Q: The target is a type II toxin-antitoxin system PemK/MazF family toxin from Euryarchaeota.

Target sequence: MPMGRYVSGDVVLASVRIGGTGEWKVRPAVVVTAGENGSLLVCPVSSKPPSDTPSVPLSIDDFARGGLDLFQESYVLTAYPFTVRPAGVVAKKGSLLPETVAAIRGAVPAAHQPRERRSRRRR

Starting minibinder: SVREYIYELLMIILAFGARLVERAPVYVSFRVEGDGVDELLEKLRDFYRRTKDDDDFYFDVQRDGNTLYVSIAADADVLEEVLREVLQ

This is the structural model for those sequences.
């Protein structure tokens, strides 16, 4: 089956709403899961390492295609996944190697990882 | 202001022969190649340091060999206004 425009491991710029004020800002994020309905579960990328929560650092060696900003360190904030529609994606910056994607997915809490299969469990 | 920052960034990269390679309402990307890339990076790092605390402004710089990609994301009206002024 063809995947949507975005797949797990893509690094994108996405529009997110900040602080509930109605303003949106563009932020880098990693696609963890692309759902069948087109929704994307993503983890934001920060230039600052979190002190109290897990994160996955990224370097150029983690990219299969594209790369990181030269001026900022990059940390995938795996404790704070959120959902974005494809229309909220501004640009694709690159794609991560499978082992890096696996490390990121493994660090996202199971409660935040939606079930993306079409078949629901039988009633 | 975000408009003045985008204008300044564009003037910096255009002085090094930047060429537009992607344009969308809220996003633009430019490619710069050549022997001046290291000098350009120094100027871009200084610009980054002056602008990094502005939450309404996003840019990034990626390097592939002697090529730089400089990308900007901002409100569509702001980008359109500045690009029209700068690119004629």
């Amino acid at each position: 089956m063809p995947m949507g425009r975005y797949v797990s491991g893509d690094v994108v710029l996405a529009s997110v709403r900040i602080g509930g004020t109605g303003e949106w800002k563009v932020r880098p994020a990693v696609v963890v899961t692309a759902g069948e309905n087109g929704s994307l579960l993503v983890c934001p990328v920060s230039s600052k390492p979190p002190s109290d929560t897990p994160s996955v650092p990224l370097s150029i060696d983690d990219f299969a295609r594209g790369g990181l900003d030269l001026f900022q360190e990059s940390y995938v904030l795996t404790a704070y996944p959120f959902t974005v529609r494809p229309a909220g994606v501004v640009a694709k910056k690159g794609s991560l190697l499978p082992e890096t994607v696996a490390a990121i997915r493994g660090a996202v809490p199971a409660a935040h990882q939606p079930r993306e299969r079409r078949s629901r469990r039988r009633r | 202001s975000v408009r003045e920052y985008i204008y300044e960034l564009l003037m910096i990269i255009l002085a090094f022969g930047a060429r537009l390679v992607e344009r969308a309402p809220v996003y633009v990307s430019f490619r710069v190649e050549g022997d001046g890339v290291d000098e350009l990076l120094e100027k871009l790092r200084d610009f980054y340091r002056r602008t990094k605390d502005d939450d309404d402004f996003y840019f990034d710089v990626q390097r592939d060999g002697n090529t730089l990609y400089v990308s900007i994301a901002a409100d569509a009206d702001v980008l359109e206004e500045v690009l029209r002024e700068v690119l004629q």

A: Every structure and outcome here is predicted, not measured.

Q: Binder Tyr27 packs against target Leu13, Val90 and Ala91 and hydrogen-bonds to Lys93; binder Asp55 grazes target Lys25 and Arg27. Are Y27R and D55Y expected to increase affinity?

A: No, a large decrease is expected, with no reliable pose. Arginine probably suits neither that hydrophobic patch nor its positive lysine, though D55Y may contribute.

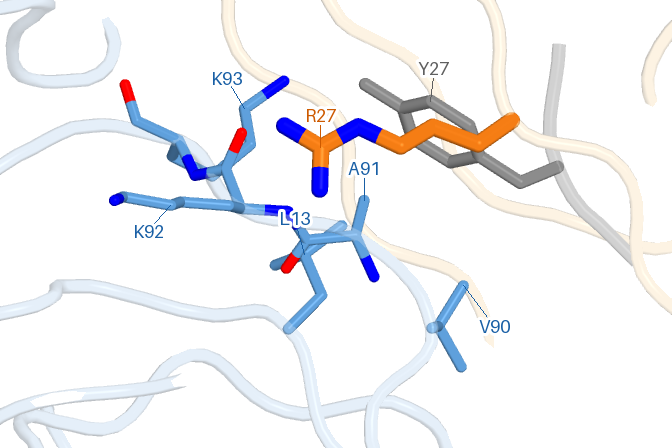
Y27R overlaid on the template's pose near target Leu13, Val90 and Lys93, with the old side chain gray, the new orange and target residues blue. In every panel, a dashed line is a polar contact in that particular model; the description keeps to bonds found in a majority of the models.

Q: Binder Val26 touches target Val90, binder Val61 pairs backbones with target Leu70, and binder Ala73 meets target Val26. Is the binder worse after V26R, Y27L, V61L and A73S?

A: Yes, it is predicted to bind far worse, without a convincing pose. Losing Tyr27 is again one suspect among several.

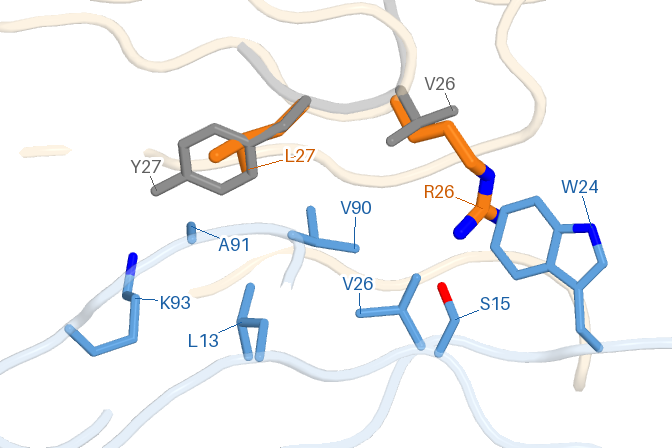
Y27L and V26R overlaid on the template's pose near target Leu13, Val26 and Val90.

Q: Binder Arg45 rests on target Phe71 and binder Tyr58 on target Leu13, while the binder's Phe59 and Leu68 barely reach the target. Where would R45H, Y58F, F59I and L68P move binding?

A: Sharply downward, by prediction. The pose shifts: binder His45 and Ile59 meet target Leu70, and binder Phe58 adds target Pro28. Proline may disrupt the binder's fourth strand.

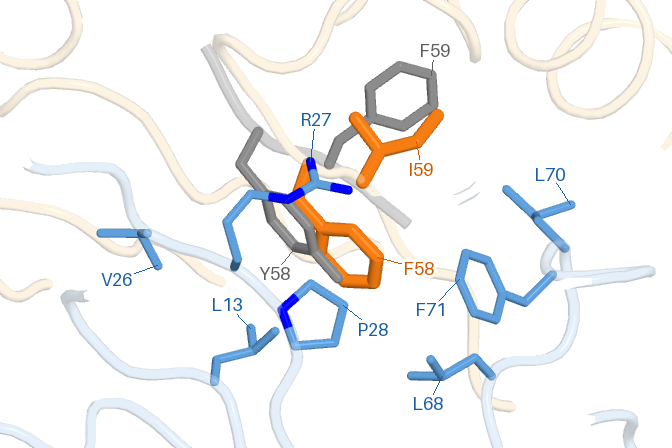
Y58F and F59I near target Leu13, Pro28 and Leu70.

Q: Binder Leu44, in the second helix, packs against target Phe71. Is binding worse or better with L44N and D55G?

A: Much worse, as modelled. The binder shifts, and although its Gly55 backbone bonds to target Lys25, its Asn44 loses contact. A polar amide probably makes a poor partner for Phe71.

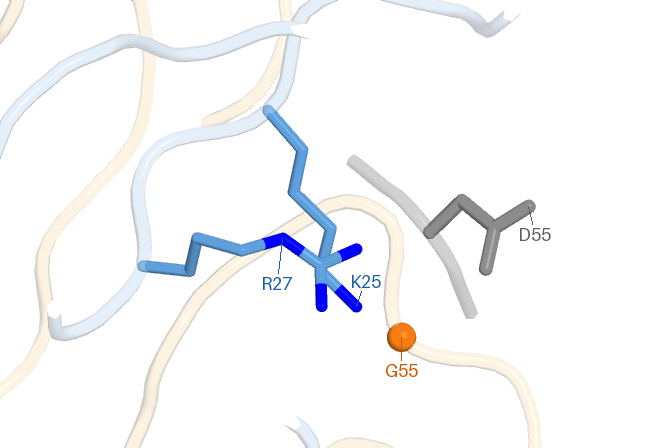
D55G near target Lys25 and Arg27.

Q: Binder Leu41 covers target Leu70 and Phe71; binder Asp60 forms a salt bridge and Ser71 a hydrogen bond with target Lys93. Should Y27E, L41W, D60N and S71P increase affinity?

A: No, a large decrease is expected, and no dependable pose emerges. Replacing three partners of Lys93 together may be too much.

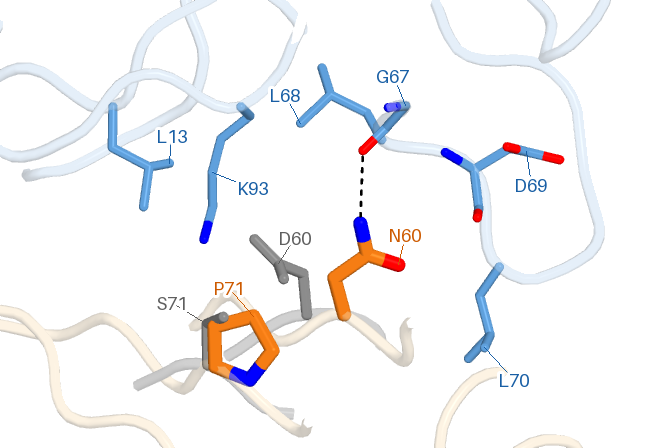
D60N and S71P near target Asp69 and Lys93.

Q: Does L41F alone, at that same contact with target Leu70 and Phe71, make a worse binder than the template?

A: No, predicted binding is about the same, so the template stays. Binder Phe41 keeps only Phe71, binder Val61 loses its backbone bonds to the target, and binder Tyr58 gains target Pro28. These changes may cancel.

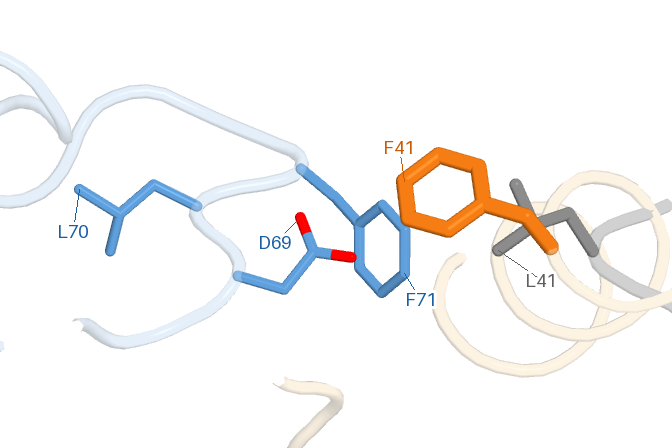
L41F near target Leu70 and Phe71.

Q: Binder Asp53 sits in a loop without lasting target contact. If the template acquires D53G, which way would binding move?

A: Upward, by prediction, and this mutant becomes the template. Gly53 only brushes target Lys48, but binder Asp55 gains a backbone bond to target Arg27. Glycine's flexibility may let the loop settle, even though binder Val61 loses its backbone bonds.

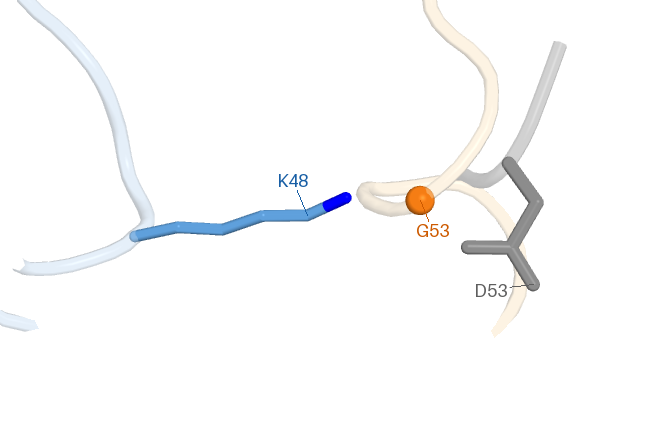
D53G near target Lys48.

Q: Binder Tyr48 now bonds to target Ser47 and packs against Phe71, and binder Asp60 still bridges to target Lys93. Is binding worse or better with Y48I, F59V, D60K and A73L?

A: Far worse in the prediction, with no trustworthy pose. D60K would set like charges together, a plausible cause that this mutant cannot isolate.

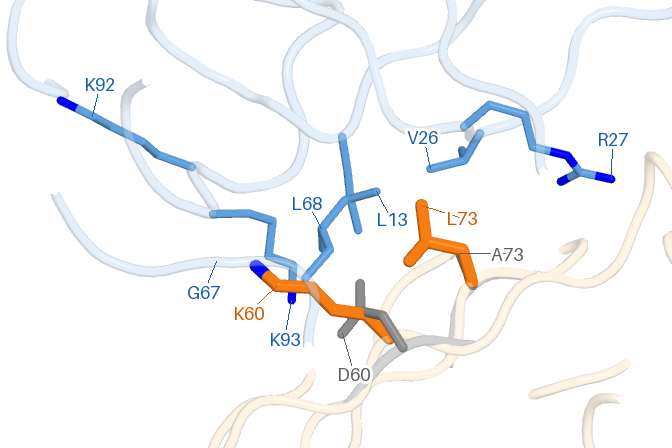
D60K and A73L overlaid on the template's pose near target Val26 and Lys93.

Q: Binder Gln62 hydrogen-bonds to target Gly67 and Lys93, binder Val26 grazes target Val26 and Val90, and binder Arg19 makes no contact. Are R19S, V26L, Y48K and Q62E expected to increase affinity?

A: No, a decrease is expected. Binder Glu62 bridges to target Lys93 and binder Leu26 packs against target Val26. However, binder Lys48 trades target Phe71 for Gln72, and binder Tyr27 loses its Lys93 bond, which may outweigh those gains.

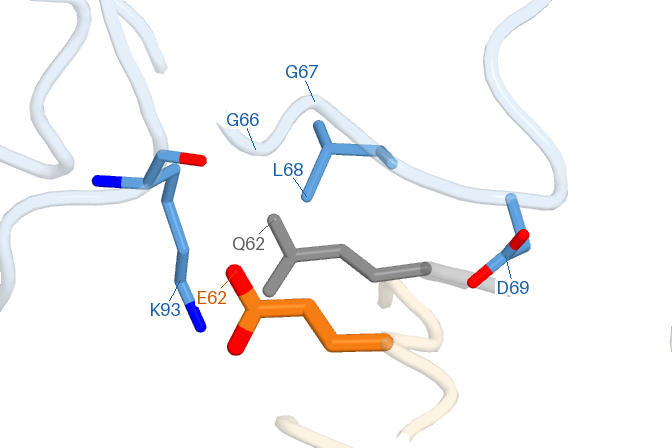
Q62E near target Gly67 and Lys93.

Q: Neither binder Leu20 nor Val37 steadily touches the target. Is the binder worse after L20P and V37I?

A: Yes, it is predicted to bind worse. Neither new residue reaches the target, so contacts explain little; proline may strain the binder's first strand.

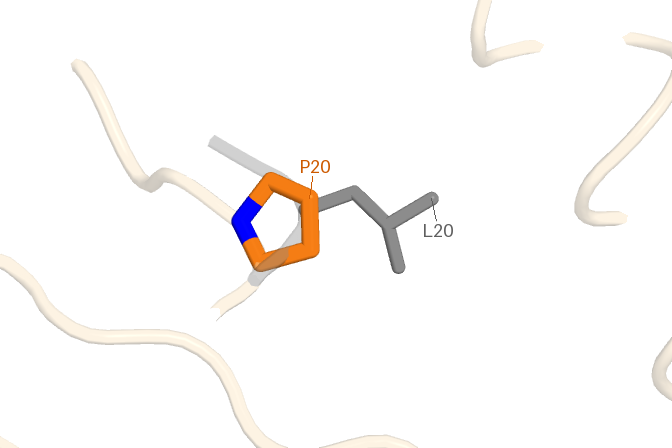
L20P, with no target residue near enough to draw.

Q: Binder Ser29 lacks target contact, while binder Tyr48 lies against target Ser47 and Phe71. Where would V26L, S29R, Y48M and Q62E move binding?

A: Upward, according to the model, giving a new template. Binder Met48 spreads across target Leu70, Phe71 and Gln72, though binder Arg29 sits near the like-charged target Lys93. The Y48K mutant also had V26L and Q62E, so flexible, nonpolar methionine plausibly makes the difference, but positions 19 and 29 differ too.

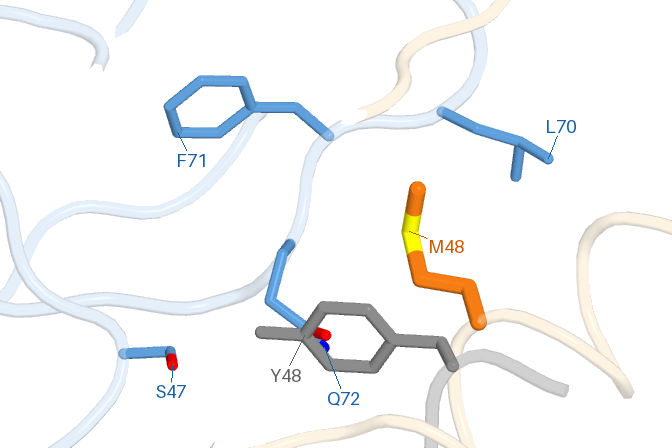
Y48M near target Leu70, Phe71 and Gln72.

Q: Binder Met48 holds that patch, and binder Glu62 skims target Gly67, Leu68 and Asp69. Is binding worse or better with M48P and E62L?

A: Much worse, as computed, and the pose becomes uncertain. Proline probably distorts the helix while removing methionine's packing.

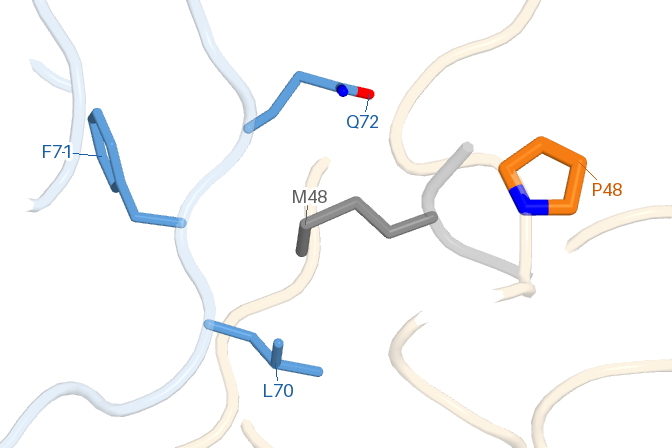
M48P overlaid on the template's pose near target Leu70, Phe71 and Gln72.

Q: Binder Ala15 makes no contact, and binder Leu41 now touches just target Leu70. Are A15P and L41R expected to increase affinity?

A: Yes, an increase is expected, and both enter the template. Binder Arg41 keeps Leu70 and adds a salt bridge and a bond to the backbone of target Asp69, while binder Glu62 bridges to target Lys93. Arginine's nonpolar stem and charged tip seem well matched here, though Pro15 could help indirectly.

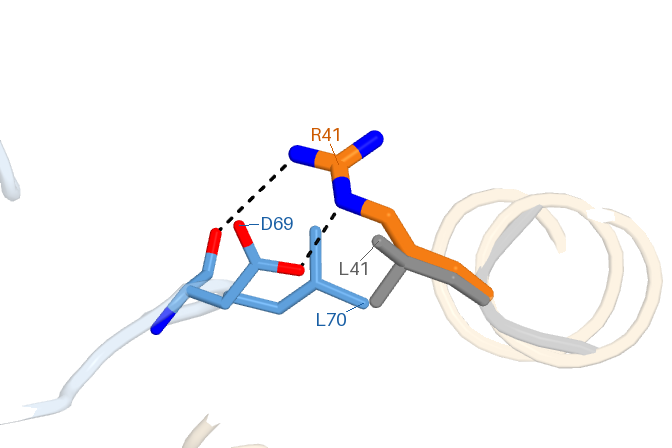
L41R near target Asp69 and Leu70.

Q: Binder Arg41 and Arg63 now touch target Asp69, binder Gly53 bonds to target Lys48, and binder Asp56 bridges to target Lys25. Is the binder worse after R41K, G53E, D56N and R63E?

A: Yes, far worse by prediction. The pose shifts, the binder's Lys41 and Glu63 touch only target Leu70, and its Glu53 and Asn56 lose contact. The vanished salt bridges probably matter.

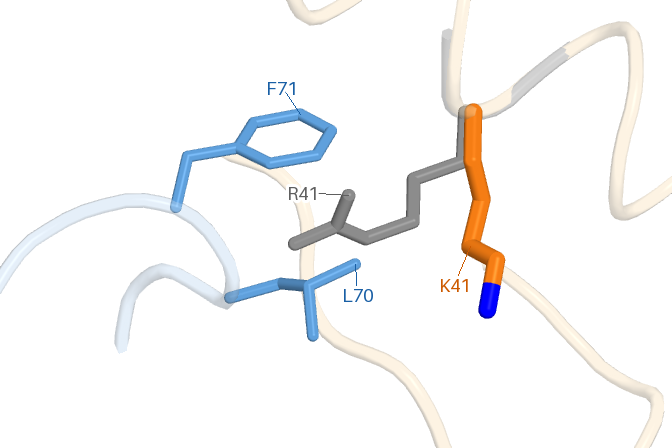
R41K near target Leu70 and Phe71, with the template overlaid on the new pose.

Q: Binder Asp55 now bridges to target Arg27 and bonds to Ser46 and Ser47; binder Asp60 and Ser71 hold target Lys93. Where would R41V, D55Q, D60F and S71D move binding?

A: Steeply downward, the model suggests, leaving no credible pose. Removing charged partners of target Asp69, Arg27 and Lys93 together is the likely reason.

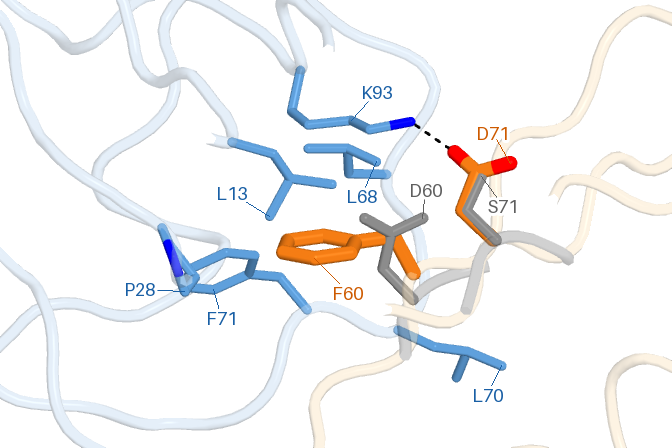
D60F and S71D near target Leu68 and Lys93.

Q: Binder Val61 pairs backbones with target Asp69 and Leu70 and packs against the latter, and binder Glu62 bridges to target Lys93. Is binding worse or better with V61D and E62D?

A: Predicted binding is far worse. Binder Asp62 keeps the bridge, but Asp61 loses the pairing. Aspartate favors strands less than valine does and may be repelled by Asp69.

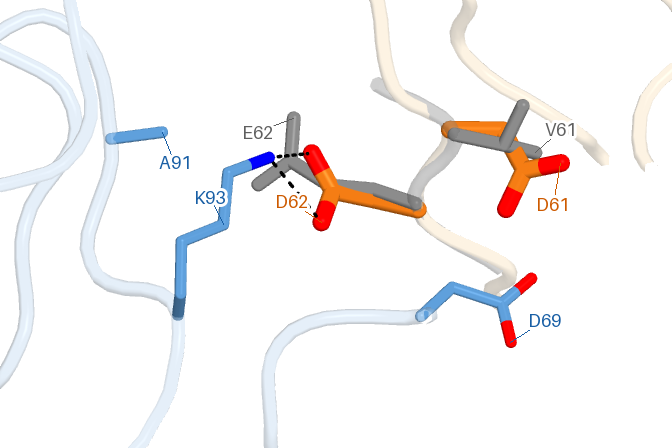
E62D and V61D near target Asp69 and Lys93, with the template overlaid on the new pose.

Q: Which design comes out best?

A: The template carrying A15P, V26L, S29R, L41R, Y48M, D53G and Q62E, predicted to bind far better than the start, with a confidently modelled interface.

Its sequence: SVREYIYELLMIILPFGARLVERAPLYVRFRVEGDGVDELREKLRDFMRRTKGDDDFYFDVERDGNTLYVSIAADADVLEEVLREVLQ

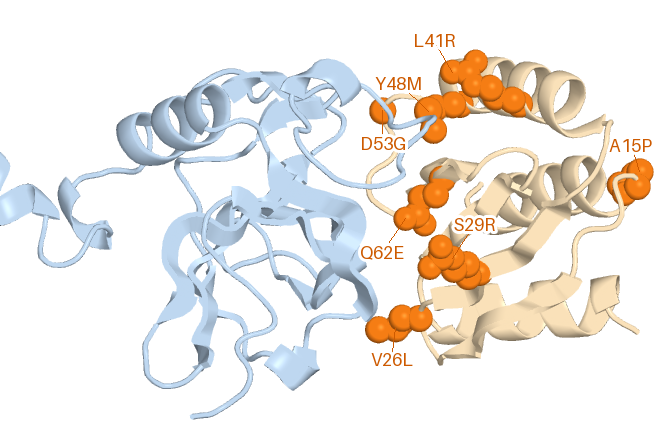
The whole final complex, with the target pale blue, the binder pale orange and side chains that differ from the start as orange spheres.

Q: What does this target want from a binder?

A: The predictions favor a binder strand, Val61 to Arg63, paired with the target's Gly67 to Leu70 loop. Alongside, they favor binder Arg41 for target Asp69 and flexible, nonpolar Met48 over target Leu70 and Phe71. The binder's aromatic Tyr27 and Tyr58 cover target Leu13, and its Leu26 and small Ala73 meet target Val26.

Target Lys93 takes acidic partners at binder positions 60 and 62, plus hydroxyls from binder Tyr27 and Ser71. A binder loop with Gly53, Asp55 and Asp56 suits target Lys48, Arg27 and Lys25.

The predictions argue against proline within the binder's strands or second helix, replacing its Tyr27 or Asp60, and putting aspartate at 61 or asparagine at 44. Those warnings come from combined substitutions, so each remains an inference.